A minibinder against an alphaproteobacterial PAS domain-containing protein

The surface covered by this binder was a mostly helical patch on a PAS domain-containing protein from Alphaproteobacteria, with neighboring strand and loop residues completing a mix of nonpolar and charged side chains. All structures and binding effects described here were model predictions, and experiments might show something different.

Target sequence: MRQVQDVIFGECADLSRPILAEAYQWVLEHLAADGMVPRSDVSGPKLASFIRHASLFELVIEDGQVQDYHARVLASHIADNIQEISGRTGKDTLPGELFERWRITAQYLIEHRRPFRTQSQVFGKENKNAESLIAPVSEDGELTHALVFTEYWFDQPLFSHET

Starting binder, 78 residues: EEERRRRRREELEYAIDLFQEPDFLPILEEYFPSGGKSYEELFRRILPDVSELAAERGREVSESAIRRAFQLFVAFER

Here is the predicted structure of the unmutated complex.
Amino acid sequence: MRQVQDVIFGECADLSRPILAEAYQWVLEHLAADGMVPRSDVSGPKLASFIRHASLFELVIEDGQVQDYHARVLASHIADNIQEISGRTGKDTLPGELFERWRITAQYLIEHRRPFRTQSQVFGKENKNAESLIAPVSEDGELTHALVFTEYWFDQPLFSHET
Amino acid sequence: EEERRRRRREELEYAIDLFQEPDFLPILEEYFPSGGKSYEELFRRILPDVSELAAERGREVSESAIRRAFQLFVAFER
Repeated sequence: MRQVQDVIFGECADLSRPILAEAYQWVLEHLAADGMVPRSDVSGPKLASFIRHASLFELVIEDGQVQDYHARVLASHIADNIQEISGRTGKDTLPGELFERWRITAQYLIEHRRPFRTQSQVFGKENKNAESLIAPVSEDGELTHALVFTEYWFDQPLFSHET
Repeated sequence: EEERRRRRREELEYAIDLFQEPDFLPILEEYFPSGGKSYEELFRRILPDVSELAAERGREVSESAIRRAFQLFVAFER
């Protein structure tokens, strides 16, 4: 088990959240011959079943190293919190520890070039957890983006009650 | 205030459900990609179809909620 910045990296077979397991099937159905999801398949209509969970990051890669990323779509909250994200980068908007957590996750993606699972405690939130499925996205044969599906839960049984 | 936030969220969730209808998704895909057209133009073309679907289901939805849902779907196109 690999831990970096309190992130646990794993295999998609270990995805525990049902919606993420469904998203993995979607990813498998959309993998091209190069093992990546074509950017043209990453669209709202095609991701409709997962629209509440999906994020898209454009990666800034130099000499095989992820230097930054640009949040094109963030799936943090759908209701009142969805905002235009064009023009924002990780370095410009995130605390350094959180930026590095996601940079390392993106680095793992470009090194392995296949879908994988992560689990982490939500930064700054005790007892709130995130599980993510991360998939490589290609444009013109090159890995250019990370497609991320995320779901959250709390450690305590309060999740068993309607909210 | 809390009730108003809940109603607004519930209305957004319903609008998203309308965009997710299997019979509607092919229609939505026809409008994407924009082909250089503004997303406001696309929204105005889609709005009657979504409103008609809502009427068929017997539950009203505001234009504001439909626009908020639309923005989620178009975000991936930018």

At the start, binder helix 1 met target Arg52 and Ala48, and helix 2 lay over target Pro45. On helix 4, binder Phe73 touched target Gly44, Ala48 and Ile51, while binder Phe76 sat among target Val42, Leu47, Ile51, Ala54, Leu56 and Val73. Every swap was in the binder, and each mutant was built from the running best, which was replaced only when a mutant improved on it.

The first mutant changed glutamate 13 to aspartate, isoleucine 16 to phenylalanine, leucine 25 to glutamate and phenylalanine 76 to leucine. Against the starting design, it was predicted to be a far poorer binder. Glu13 and Ile16 had contacted target Arg52, and Leu25 had touched target Ala48, but the mutant could not be placed reliably. Leucine may have underfilled the space around Phe76, although any of the four swaps could have contributed.

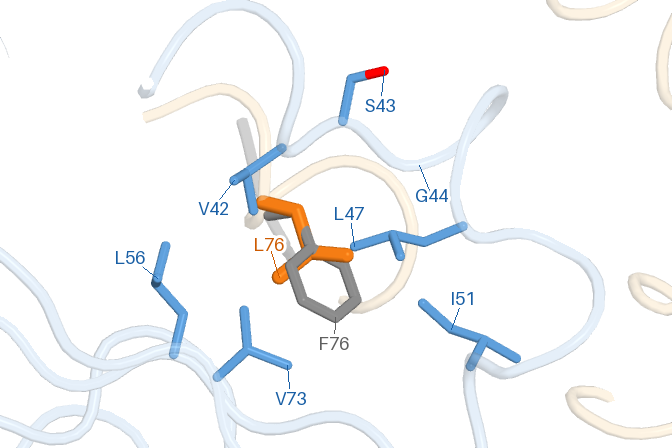
Phenylalanine 76 to leucine, with the old side chain in gray, the new one in orange and target residues, including Leu47, Ile51 and Leu56, in blue. Here and below, any dashes link polar atoms that lie close in one sampled model; the discussion ignores those that don't recur across predictions.

With glutamine 20 to serine, phenylalanine 32 to leucine, glutamate 77 to aspartate and arginine 78 to aspartate, the binder was predicted to grip the target about as well as before. Ser20 gave up hydrogen bonds to target Ala48 and Arg52, and binder Leu28 left target Pro45. The other swapped positions kept their contacts with target Pro45, Ser43 and Arg72. This suggested that the Gln20 hydrogen bonds were dispensable. The swaps were not kept.

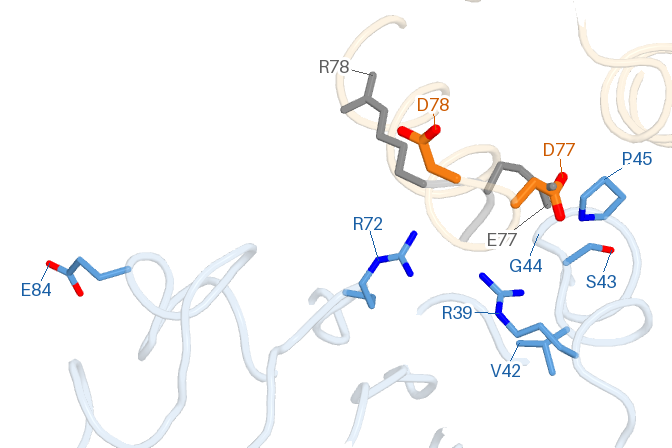
Glutamate 77 to aspartate and arginine 78 to aspartate, near target Arg39, Ser43 and Arg72.

Leucine 72 to valine with phenylalanine 76 to glutamate was a heavy loser for predicted binding. Binder Leu72 had only grazed target Ile51, whereas Phe76 had been surrounded by nonpolar side chains. No dependable complex emerged, and the cost of burying a carboxylate there seemed the likelier cause.

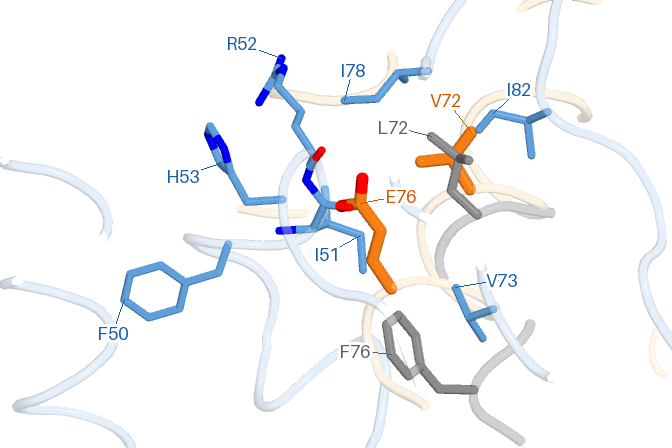
Phenylalanine 76 to glutamate and leucine 72 to valine, with the mutant laid onto the earlier design's pose beside target Ile51 and Val73.

Leucine 12 to tryptophan, aspartate 17 to glutamine, glutamine 20 to valine and arginine 68 to phenylalanine were evaluated together, and the predicted effect on binding was unfavorable. Trp12 and Phe68 found new contacts with target Ala79 and Ile82, respectively. However, target Arg52 lost its salt bridge from Asp17 and its hydrogen bonds with binder Gln20 and Glu13, and binder Leu28 came off target Pro45. The added packing apparently did not repay these losses.

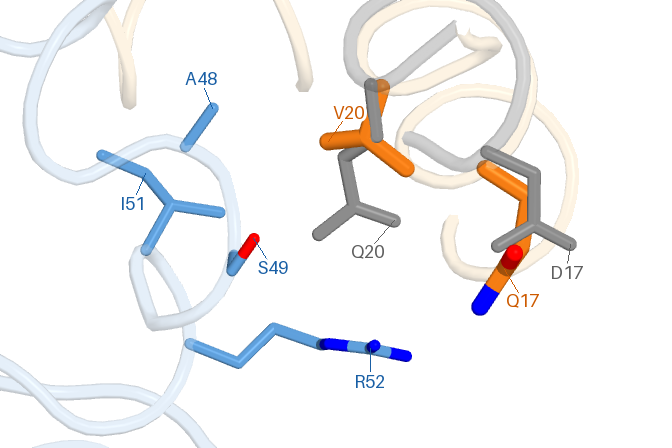
Glutamine 20 to valine and aspartate 17 to glutamine, near target Ala48 and Arg52.

Glutamate 13 to tryptophan plus leucine 72 to glutamate: probably a worse binder, by the prediction. Its position on the target was uncertain. Tryptophan could not replace the salt bridge from Glu13 to target Arg52, and a charge near target Ile51 may have added to the cost.

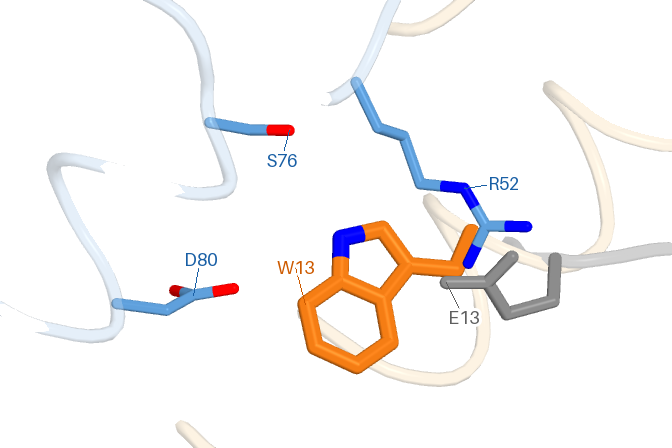
Glutamate 13 to tryptophan, near target Arg52, Ser76 and Asp80.

Against the running best, arginine 8 to threonine, phenylalanine 32 to methionine, phenylalanine 73 to tryptophan and arginine 78 to methionine were predicted to leave a much poorer binder. No trustworthy pose was found. Phe32 had rested on target Pro45, and Phe73 had fitted against target Gly44, Ala48 and Ile51. The larger tryptophan ring may have crowded that spot, though it was not tested alone.

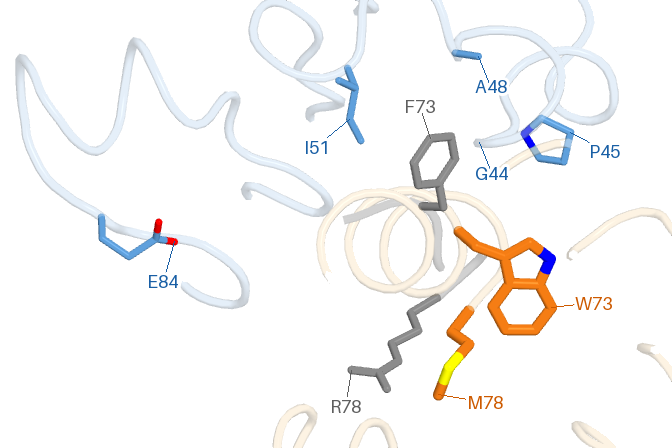
Phenylalanine 73 to tryptophan and arginine 78 to methionine, with target Gly44, Ala48, Ile51 and Glu84.

With leucine 72 to methionine and phenylalanine 76 to valine, the modelled grip on the target was far worse. The mutant had no well-defined placement. Valine preserved the nonpolar character of position 76, but its short, branched side chain probably could not span the space lined by target Leu47, Leu56 and Val73.

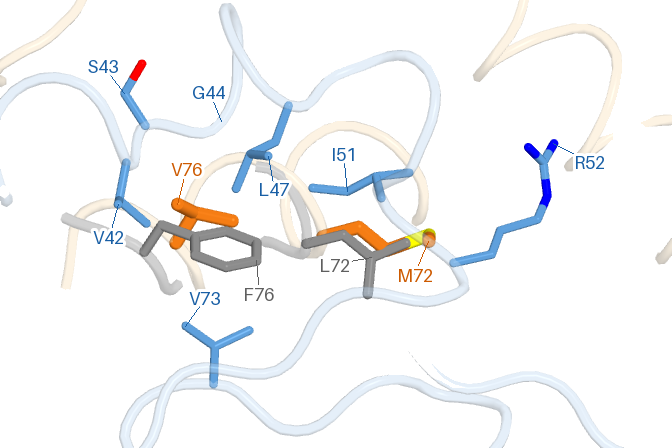
Phenylalanine 76 to valine and leucine 72 to methionine, near target Leu47, Ile51 and Val73.

The combination of arginine 9 to glutamate, aspartate 17 to glutamate, leucine 72 to tyrosine and glutamate 77 to valine lost by a wide margin in predicted binding. Asp17 had paired with target Arg52, and Glu77 had touched target Ser43. A longer acid or a bulky ring near target Ile51 might have disturbed the fit, but without a reliable structure the cause stayed open.

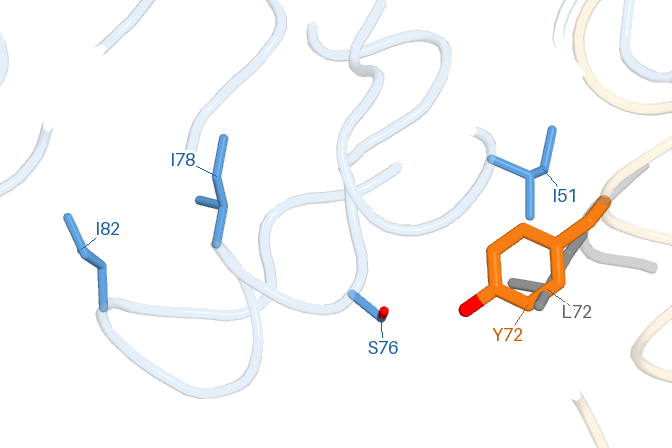
Leucine 72 to tyrosine, near target Ile51, Ser76, Ile78 and Ile82.

For leucine 12 to tyrosine, leucine 72 to isoleucine and phenylalanine 73 to histidine, the computed verdict on binding was strongly unfavorable. Of the original residues, only Phe73 had made substantial contact. The new contacts could not be read, but a smaller, more polar ring plausibly suited target Ala48 and Ile51 less well.

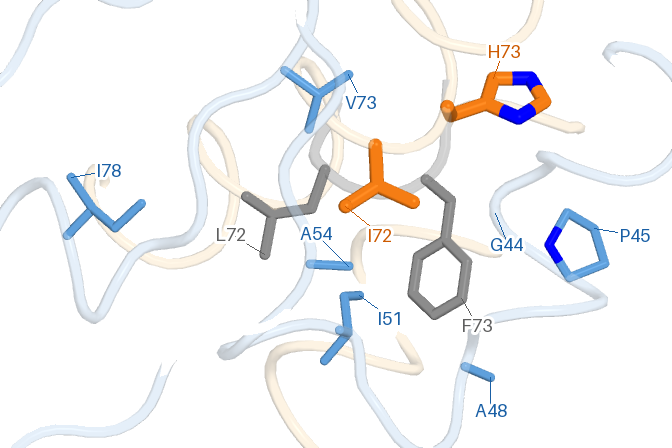
Phenylalanine 73 to histidine and leucine 72 to isoleucine, near target Gly44, Ala48 and Ile51.

Glutamine 20 to alanine, leucine 25 to alanine, proline 33 to glutamate and leucine 42 to isoleucine: probably a better binder, according to the model. Pro33 had made no steady contact, whereas Glu33 formed a salt bridge with target Lys46, which binder Glu29 now also touched. Ala20 still met target Ala48, Ala25 only brushed the surface, and Ile42 stayed off it. Engaging the lysine was a plausible source of the gain, though no swap was isolated. All four were carried into the new running best.

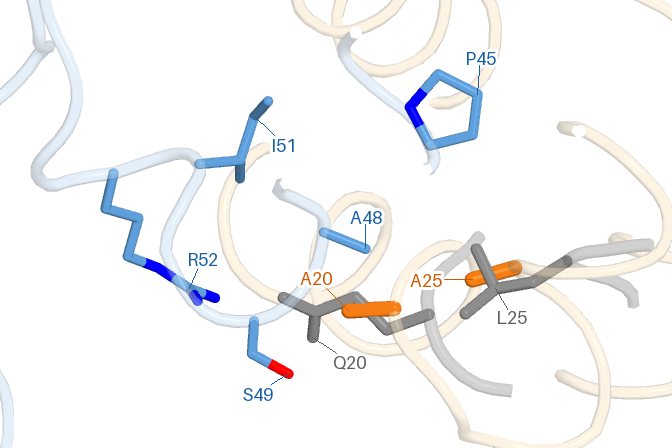
Glutamine 20 to alanine and leucine 25 to alanine, near target Pro45, Ala48 and Arg52.

Against this running best, alanine 20 to threonine, glutamate 29 to arginine and arginine 78 to glutamate were predicted to weaken binding greatly. Thr20 still touched target Ala48, but Arg29 lost both target Pro45 and Lys46, perhaps repelled by the lysine, and binder Leu28 also left the proline. Arg78 had lain near target Arg39 while pairing with target Glu139; Glu78 lost that pairing and scarcely reached the arginine.

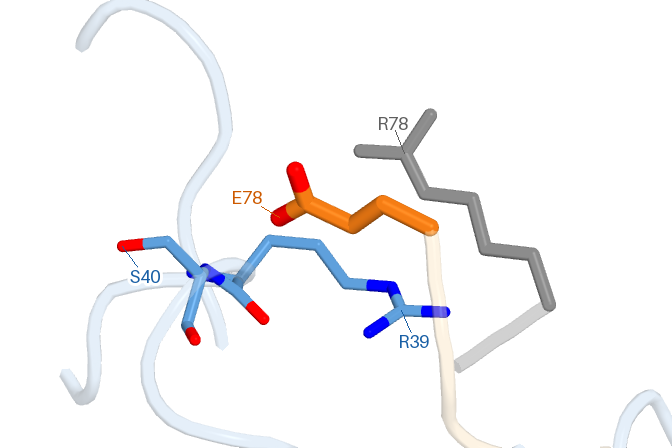
Arginine 78 to glutamate beside target Arg39 and Ser40, with the old binder laid onto the new pose.

With leucine 28 to phenylalanine, phenylalanine 32 to tyrosine, glutamate 33 to aspartate and glutamate 77 to lysine, the binder was expected to hold the target less well. Phe28 stayed on target Pro45, and Tyr32 gained a hydrogen bond to the backbone of target Gly44. However, Asp33 lost the bridge to target Lys46, presumably for lack of reach. Lys77 gave up contacts with target Ser43 and Gly44, and binder Phe76 also lost touch with that glycine.

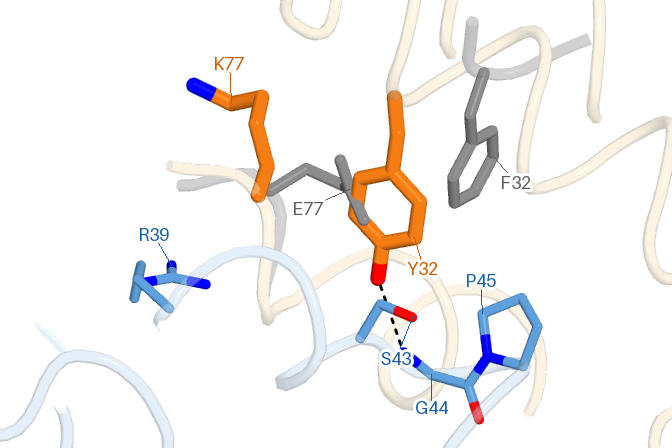
Phenylalanine 32 to tyrosine and glutamate 77 to lysine near target Arg39, Ser43, Gly44 and Pro45, with the old binder laid onto the new pose.

Glutamate 29 to aspartate with arginine 78 to aspartate was a winner for predicted binding. Asp29 stayed on target Pro45 and turned a simple contact with target Lys46 into a salt bridge. Asp78 paired with target Arg39, relieving one like-charge approach but creating another with target Glu139. Binder Phe73 also gained contact with target Pro45, and Glu77 gained a backbone hydrogen bond with target Arg72. Since Asp78 had appeared earlier in a neutral mutant, the gain may have depended on Asp29 or on context. Both swaps were kept.

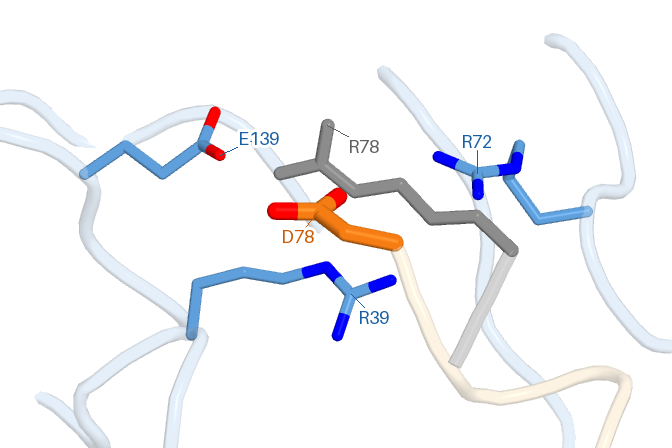
Arginine 78 to aspartate, near target Arg39, Arg72 and Glu139.

Arginine 8 to glutamate, glutamate 30 to alanine and alanine 65 to glycine were assessed next, and the predicted effect on binding was neutral. None of these positions made lasting contact with the target before or after, and the running best stood.

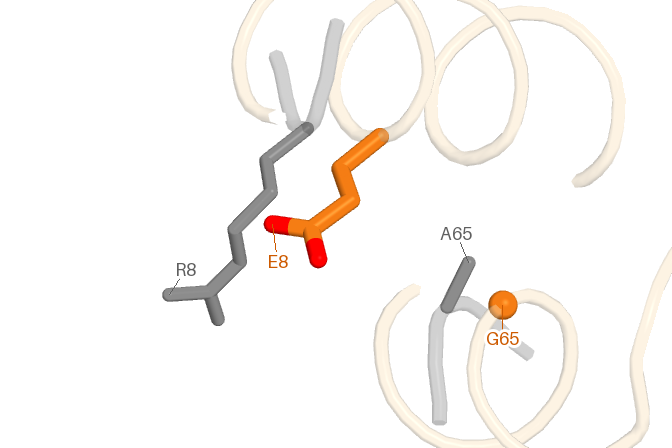
Arginine 8 to glutamate and alanine 65 to glycine, with no target residue close enough to draw.

Arginine 5 to alanine, arginine 9 to glutamine, alanine 20 to serine and glutamate 77 to asparagine: probably a far worse binder, as modelled. No convincing complex was obtained. In the running best, Arg9 had formed a salt bridge with target Asp80, and Glu77 had engaged target Ser43, Gly44 and Arg72. Those two swaps were the likelier causes, since Ser20 had been tolerated in an earlier combination.

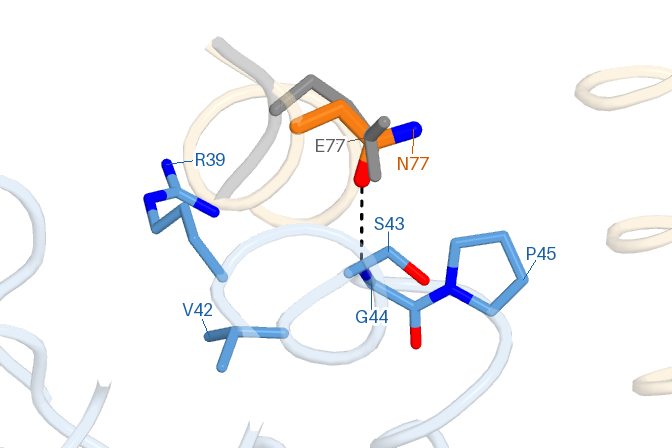
Glutamate 77 to asparagine, near target Arg39, Ser43 and Gly44.

Against the running best, lysine 37 to leucine, arginine 59 to lysine and alanine 75 to serine were predicted to give a better binder. Loop positions 37 and 59 had no steady target contact in either form, and Ser75 touched target Val73 more lightly than alanine had. Binder Glu77 gained a hydrogen bond to target Ser43, but the contacts otherwise did little to explain the result. All three swaps were carried forward.

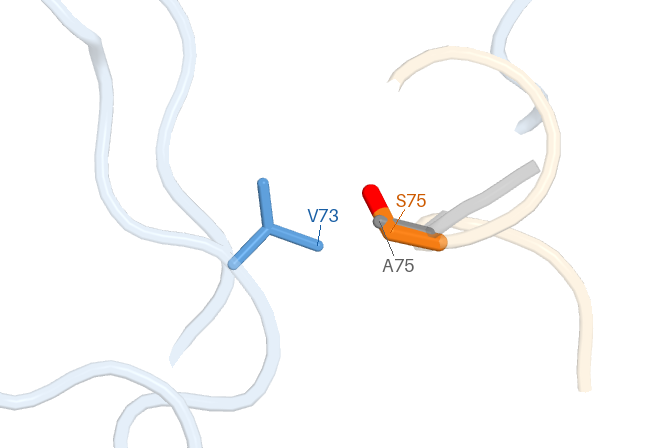
Alanine 75 to serine, beside target Val73.

With isoleucine 16 to lysine, alanine 20 to glycine and phenylalanine 73 to tyrosine, the predicted grip was far weaker. The model settled on no clear pose. Lysine put a positive charge where Ile16 had leaned on target Arg52, glycine may have loosened helix 1, and the tyrosine hydroxyl may have fitted poorly where Phe73 had met target Pro45, Ala48 and Ile51.

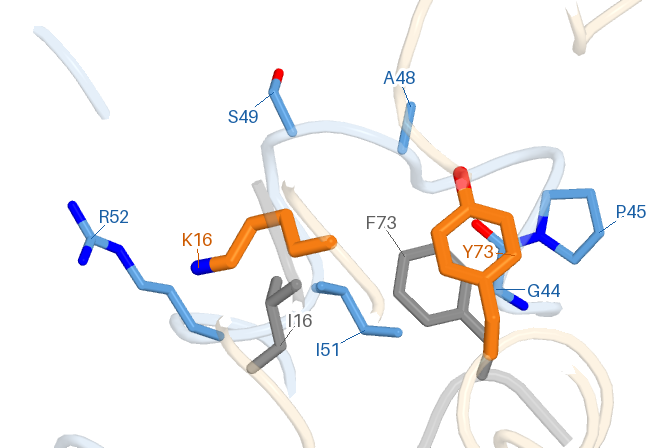
Phenylalanine 73 to tyrosine and isoleucine 16 to lysine, near target Pro45, Ala48, Ile51 and Arg52.

Phenylalanine 73 to methionine, serine 75 to threonine and phenylalanine 76 to leucine together brought a large loss in predicted binding. Ser75 had only skimmed target Val73, while both rings had been pressed against target Gly44, Ile51 and their neighbors. The mutant could not be positioned with confidence, which suggested that nonpolar character alone was not enough there.

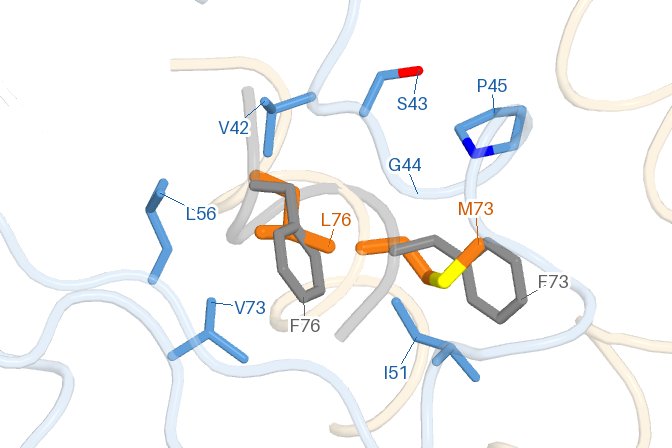
Phenylalanine 76 to leucine and phenylalanine 73 to methionine, near target Gly44, Ile51, Leu56 and Val73.

The best design overall carried Ala20, Ala25, Asp29, Glu33, Leu37, Ile42, Lys59, Ser75 and Asp78. It had a confidently modelled interface and was predicted to bind far better than the start.

Final binder: EEERRRRRREELEYAIDLFAEPDFAPILDEYFESGGLSYEEIFRRILPDVSELAAERGKEVSESAIRRAFQLFVSFED

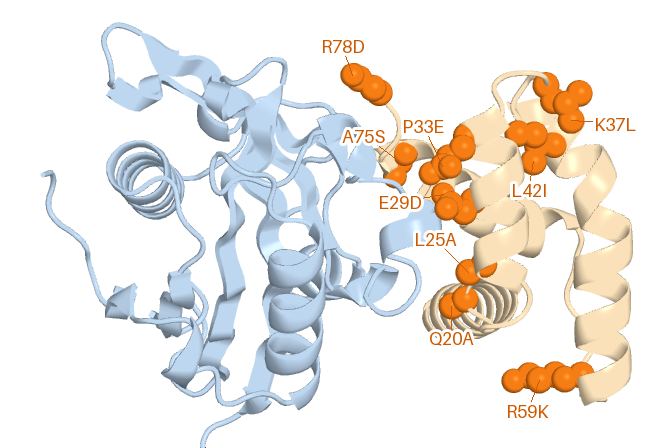
The whole final complex, with the target in pale blue, the binder in pale orange and side chains that differ from the start as orange spheres.

The predictions favored phenylalanine at binder positions 73 and 76, the first against target Gly44, Pro45, Ala48 and Ile51, and the second reaching target Leu47, Leu56 and Val73. Every mutant that replaced either fared far worse, although each carried other swaps too. Binder Leu28 and Phe32 covered target Pro45, binder Leu72 met target Ile51, and alanine sufficed at position 20.

Around that core, the predictions favored complementary charges: binder Glu13 and Asp17 for target Arg52, Asp29 and Glu33 for target Lys46, and Arg9 for target Asp80. At the tail they favored Glu77, hydrogen bonded to target Ser43 and Gly44, while the evidence for an acid at position 78 was mixed. The changes to avoid, on these predictions, were resizing or adding polarity to the two central rings, removing the acids facing target Arg52, and placing positive charges at binder positions 16, 29 or 77.